The starting design was a 90-residue minibinder that laid its second and third helices against a MarR family transcriptional regulator from Actinomycetes. Nothing was tested at the bench: the structures and all effects on binding are a model's predictions.

Target: MGTAEDLELAEALEALLQRVACSQADSDLESMAGRDMSLTQFRCLVALAVEDEAIPIHQLAEQLHMSLPTAGRTIDRLVAQHLVIRREDPHDRRVRRVCVSAEGKQVVTGIDKARHEALLAFVHSLDPSDSARLQDALRPIVGPTSPQQHRLEGRHA

Starting binder: SVTPEELQAALERFQAVLRSGEVISPAAYRVQLDFVRKAEVRIRALEAKGPLSPAEAREHASLMYYYGKAFPLALLNEKEAARRSGRRRQ

Predicted complex (target, then binder):
């Protein structure tokens, strides 16, 4: 059990993490609005991103409980946006298989980039003196080199 | 029909699952799926409207953000559950 000061610090860090998460959501609003992506498009993109390999469009439709025509139209839009790639089935050329593109994967995982942007925005909102003190406090904890990731293991996990 | 309170509560429970780090389990799946289903109702309602107010656009983006965290996990949990049941073809 830590000291009362240790407990207060842990609670302050939790509050900080929550504030960053809220800023992250605001940043995602700006990003998502610029992409004009519907829920249906997003569901298809995410489902493909979790697959290890290209799958038939009918399988995607079944997994997402949507009609085959809706899945087909949604895939057409995602292909036009370069977020999804069509492939021929190696055993049956009449079967169209689909997978996420590198750009599509970035859309799905770009939420994690927004955390870095939210952290940057939070830091920029601090008075310069507070920012400097925080940096000085963190420097000996995070260390100067690639092994710094190990020192960050003390993160709230 | 999902009330704002029900949706907020589902979101908070999902956030707690994320903080716990135990995201692949039957319990985590139930929380993830509950949020996913409720969020879909509200997101579809927002998308069915005409132009959204700035607050509504922010709500839509926020819901899509957390949906993007929850939905992949729910899909992975479904795959894990299918594997555990031993369903090979019947």

The binder's second helix gathered around target L39, with binder E40 forming a salt bridge to target R43. Its third helix ran along a largely hydrophobic surface that included target M32, F42, V46 and I111. Each variant was made from, and compared with, the best design so far, called the template.

E40I/R58K was predicted to impair binding severely. The variant could not be placed on the target with confidence. Binder E40 had touched target L39 and paired with R43, whereas binder R58 had no stable partner. Loss of the acid is a plausible cause, though the substitutions were not separated.

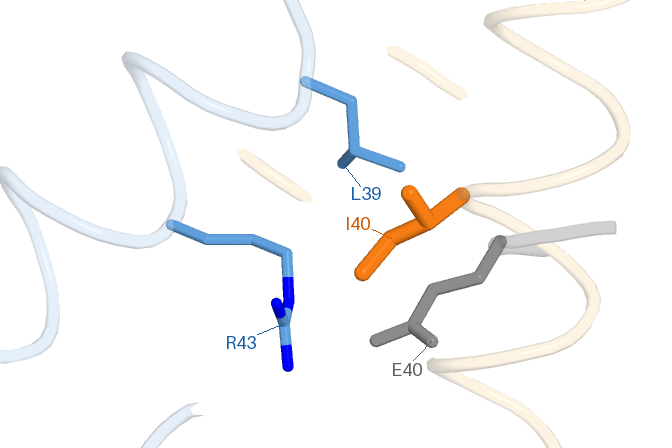
E40I, with the variant overlaid on the earlier pose near target L39 and R43; close-ups show old side chains in gray, new ones in orange and target residues in blue. Dashes in these pictures mark polar contacts in a single prediction; the text follows the consensus of the predictions, so the two can differ.

With R19G/G68L, the modelled interface deteriorated. Binder position 19 stayed out of contact. Leucine at 68 pressed against target F42 and I111, which glycine had only grazed, but binder Y67 lost its contact with F42. The leucine may have crowded its neighbor, or the new glycine may have weakened the first helix.

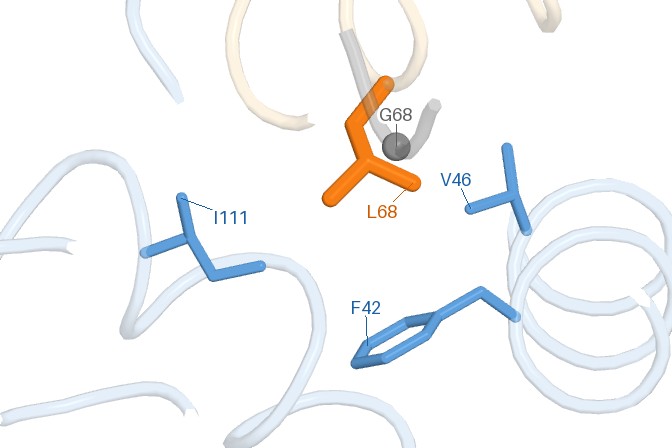
G68L beside target F42, V46 and I111.

H60R increased predicted affinity and became the template. Histidine had scarcely reached target M37, while arginine donated a hydrogen bond to its backbone and the binder settled into a different position. The longer, flexible side chain probably suited this loop because it could reach an available carbonyl.

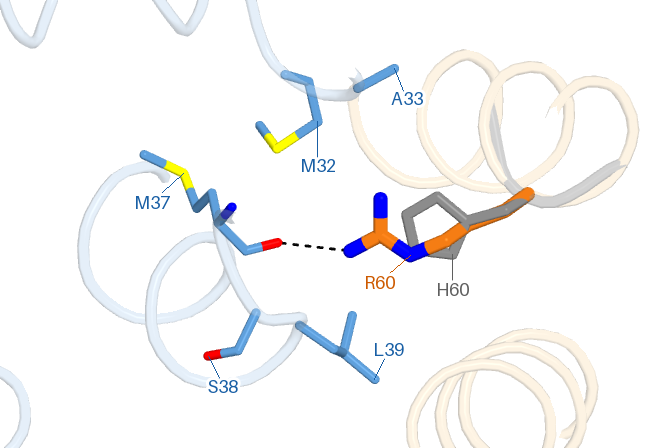
H60R, with the old binder overlaid on the new pose, near target M32, A33, M37, S38 and L39.

I43V/F71Y was computed to be unfavorable. Valine kept the contact with target L39, and tyrosine still lay against target R43 and V46 but no longer met L64. The binder moved, gaining contacts with target L39 and V50 while losing others, including its K79 salt bridge to target E51. A hydroxyl may fit poorly at 71, though the smaller valine could also have contributed.

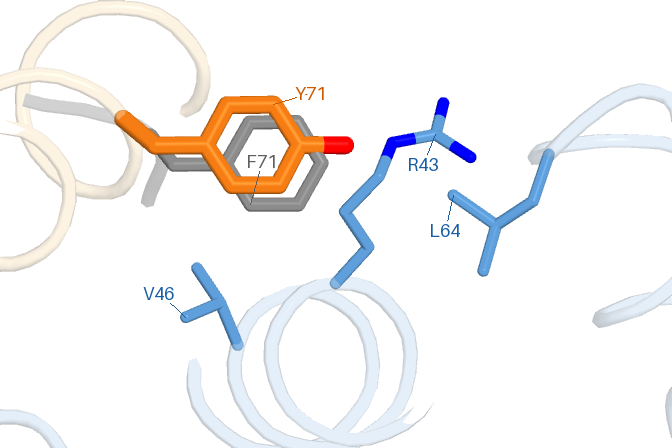
F71Y among target R43, V46 and L64.

Predicted affinity decreased with L75Q. Leucine had rested on target A47, whereas glutamine only brushed A47 and L64. The binder also shifted, parting its Y65 from target R115. A polar amide was presumably a poor replacement against this nonpolar patch.

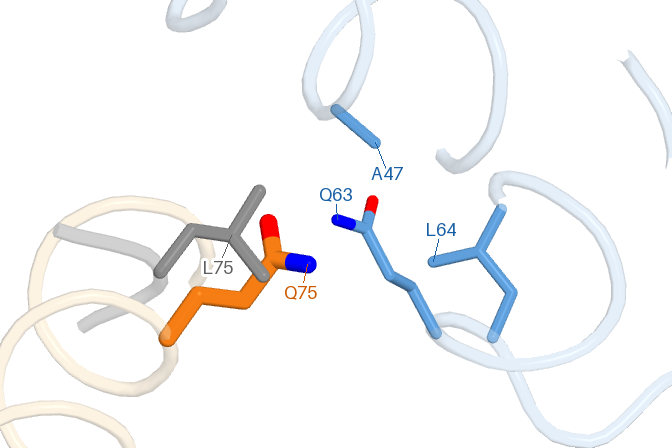
L75Q near target A47, Q63 and L64.

E40W was predicted to be very harmful. Tryptophan preserved the contact with target L39 but gave up both the packing and the salt bridge with R43. The binder moved, and its E47 left target S38. Both variants that removed this acid fared badly, suggesting that hydrophobic bulk could not replace the charge pair.

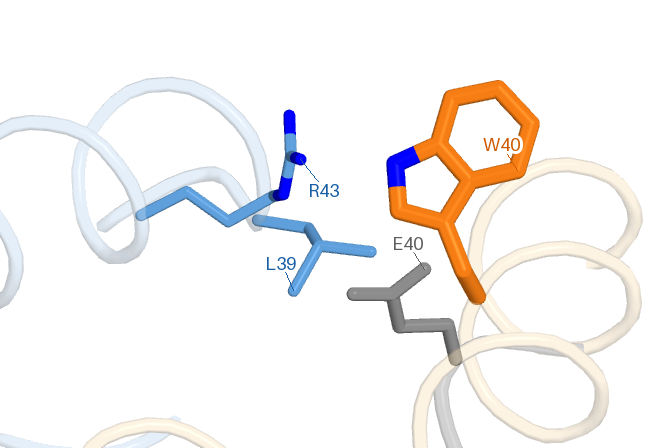
E40W beside target L39 and R43.

R60L/F71E was computed to be strongly unfavorable, and the model found no reliable bound arrangement. Leucine could not supply the side-chain hydrogen bond to target M37. Glutamate put a charge where a ring had fitted among target R43, V46 and L64. Either change could have been costly.

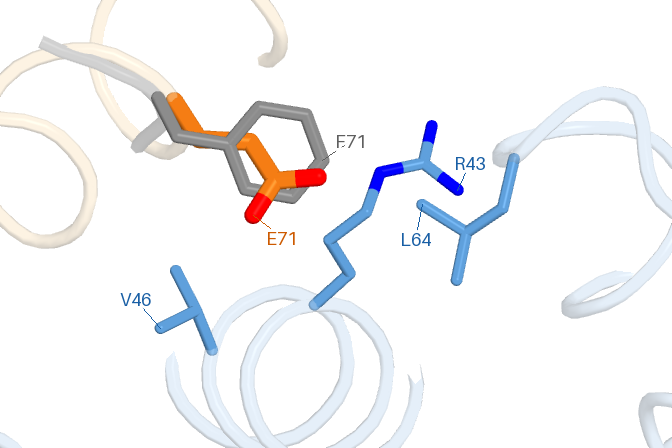
F71E, with the variant overlaid on the earlier pose, near target R43, V46 and L64.

I43L left predicted affinity essentially unchanged and was not kept. Although the binder shifted, leucine met target L39 as isoleucine had. This position apparently accepted either shape of an equally large hydrophobic side chain.

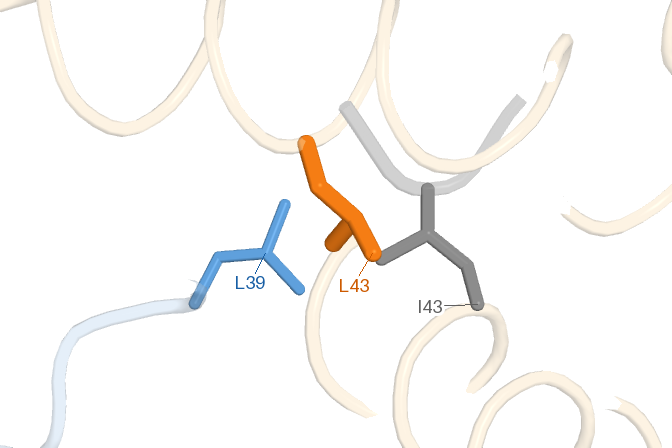
I43L against target L39.

The modelled interface deteriorated with M64A/Y65N. Binder M64 had covered target M32 and F42, and alanine had no lasting contact. Binder Y65 had leaned on target I111 and R115, while asparagine met D28 instead. As the binder repositioned, it gained a contact with target V50, but its E40 left target L39 and its F71 left target L64. Shortening both side chains probably removed too much packing, although their shares of the loss are unknown.

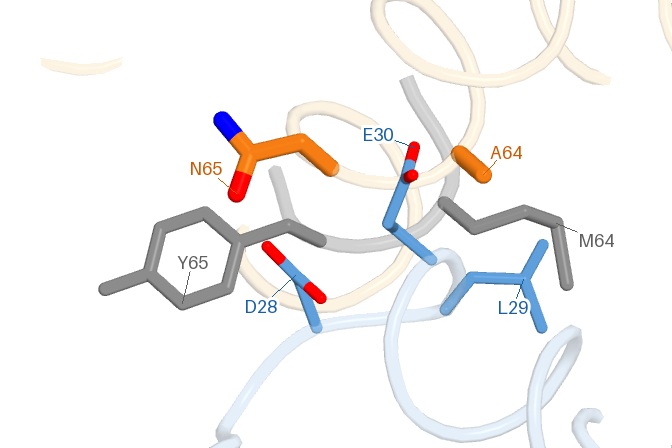
M64A/Y65N, with the old binder overlaid on the new pose, near target D28, L29 and E30.

R44Y/P72F was predicted to improve binding and became the template, with H60R retained. Binder R44 had sat close to the like charge of target R43. Tyrosine removed that pairing, kept the contact with target L39 and hydrogen-bonded to T40. At 72, proline had touched only target V46, whereas phenylalanine also reached A49, V50 and L152. In the adjusted pose, binder I24, L73 and L75 gained contacts with target Q148, L152 and V50, respectively. Relieved repulsion, broader packing and removal of a proline from a helix were all plausible benefits, but neither substitution was tried alone.

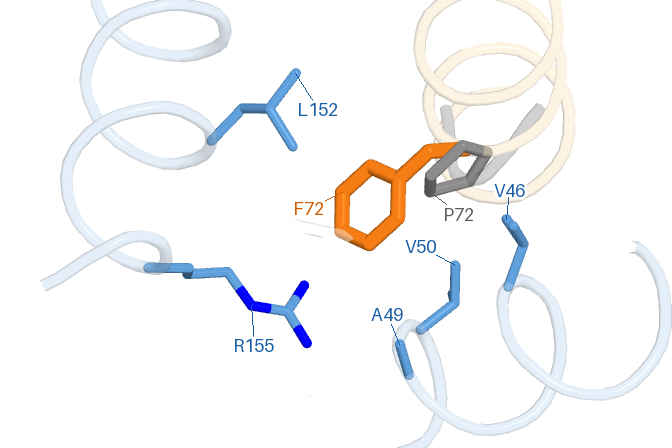
P72F among target V46, A49, V50, L152 and R155.

F71V sharply decreased predicted affinity. Valine kept target V46 but fell short of R43 and L64, and the binder's contacts with target Q148 and L152 disappeared too. Hydrophobic character alone was evidently insufficient. Together with the tyrosine and glutamate variants, this pointed to a need for a large, wholly nonpolar side chain.

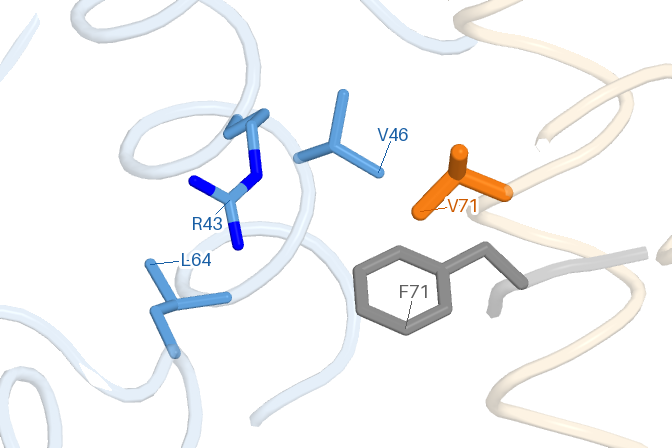
F71V near target R43, V46 and L64.

I24G was predicted to be harmless, but without a gain it was not adopted. Glycine in this binder loop largely gave up the contact with target Q148, while binder L73 picked up Q148 and binder L76 met target R151. The isoleucine contact was either minor or readily replaced.

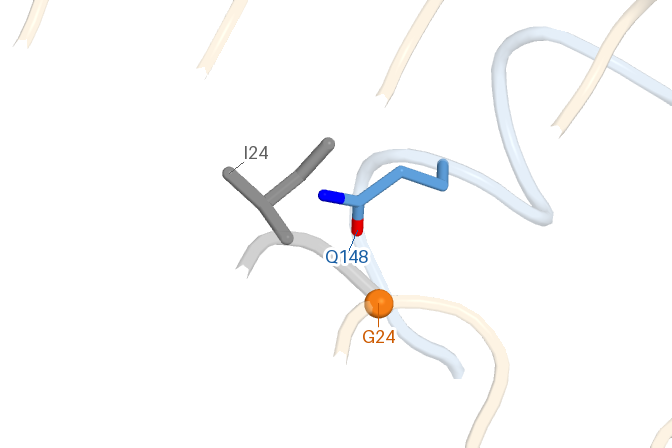
I24G beside target Q148.

Y67F was computed to be neutral, so tyrosine stayed. Phenylalanine lay against target L39, F42 and R43 just as tyrosine had, but lacked the hydrogen bond to R43. The ring therefore seemed to matter more than its hydroxyl.

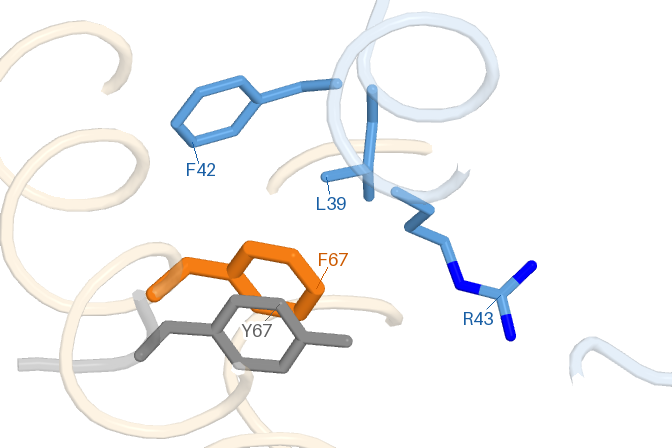
Y67F among target L39, F42 and R43.

With K69R, the modelled interface was about as good as the template's, which was retained. Arginine preserved the salt bridge to target D112. Lysine's packing against D112 and its closeness to positively charged target R115 both went, as did the contact between binder L73 and target L152. Either basic residue appeared adequate.

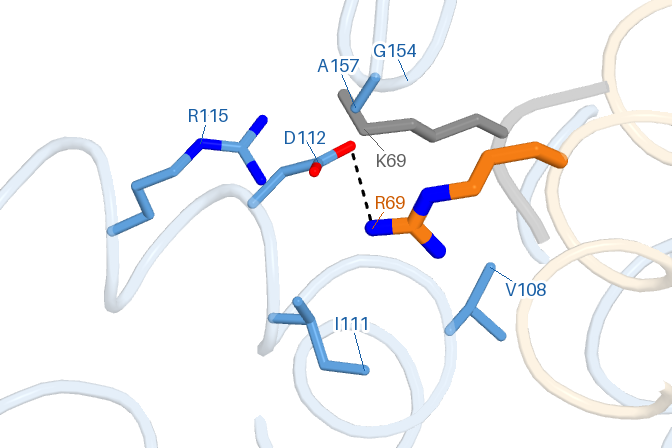
K69R near target V108, I111, D112, R115, G154 and A157.

G68Y/K79R was predicted to impair binding greatly. Where glycine had made little contact, tyrosine met target F42 and I111 and hydrogen-bonded to D112 and the V108 backbone. Arginine at 79 exchanged the salt bridge with target E51 for one with D52, and also engaged V50. Despite these and other gains, binder F72 lost target A49 and L152, and binder I24 lost target Q148. As with leucine, bulk at 68 may have disturbed neighboring packing, though K79R could share the responsibility.

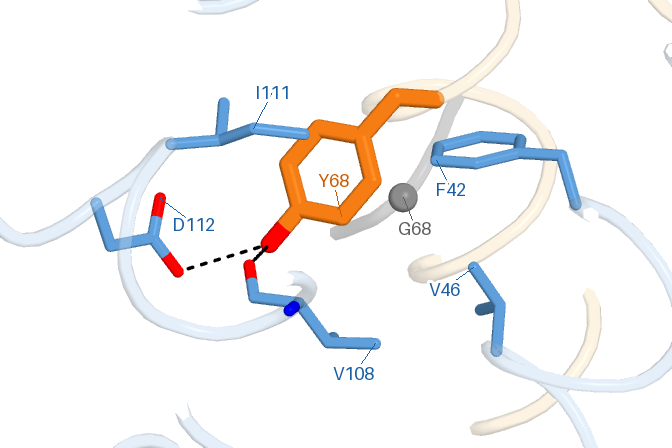
G68Y among target F42, V46, V108, I111 and D112.

S20Q/V23G made no appreciable difference to predicted affinity and was not carried forward. Binder position 20 had no persistent contact in either form. Glycine at 23 lost valine's glancing contacts with target S146, Q148 and Q149, while binder L75 gained target V46. This edge of the interface seemed to contribute little.

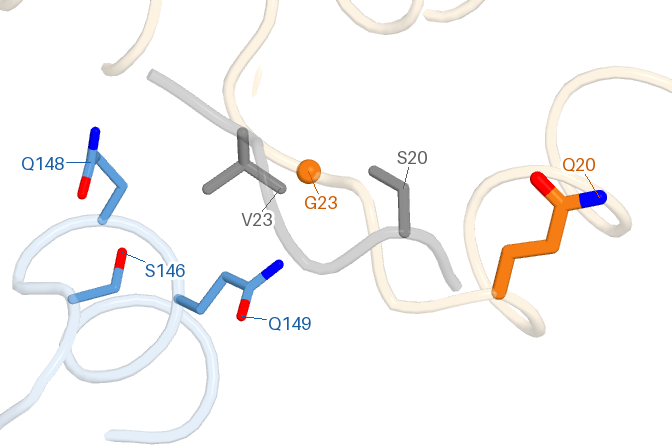
S20Q/V23G near target S146, Q148 and Q149.

The best design overall carried R44Y/H60R/P72F. Its interface was modelled with confidence, and it was predicted to bind far better than the starting design.

Final binder: SVTPEELQAALERFQAVLRSGEVISPAAYRVQLDFVRKAEVRIYALEAKGPLSPAEARERASLMYYYGKAFFLALLNEKEAARRSGRRRQ

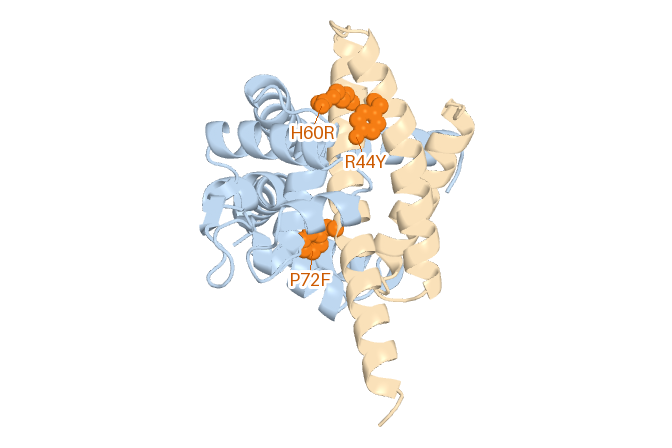
The final complex, with the target in pale blue, the binder in pale orange and side chains that differ from the start as orange spheres.

For this target, the predictions favor a hydrophobic third helix bordered by specific polar contacts. Its core was phenylalanine at binder 71 against target R43, V46 and L64, an aromatic ring at 67 against L39 and F42, and leucine at 75 against A47 and V50. Evidence from paired substitutions also supported keeping binder M64 and Y65, and placing tyrosine at 44 beside target T40 and phenylalanine at 72 over target V46, A49, V50 and L152.

Around that core, the predictions favor glutamate at binder 40 for target R43 and arginine at 60 for the target M37 backbone. Either lysine or arginine served at 69 opposite target D112, and either isoleucine or leucine at 43 against target L39. They disfavor replacing the acid at 40 with a hydrophobic residue, shrinking 71 or making 75 polar. Less certainly, they also disfavor polarity at 71 and bulk at 68, where added contacts came with losses nearby.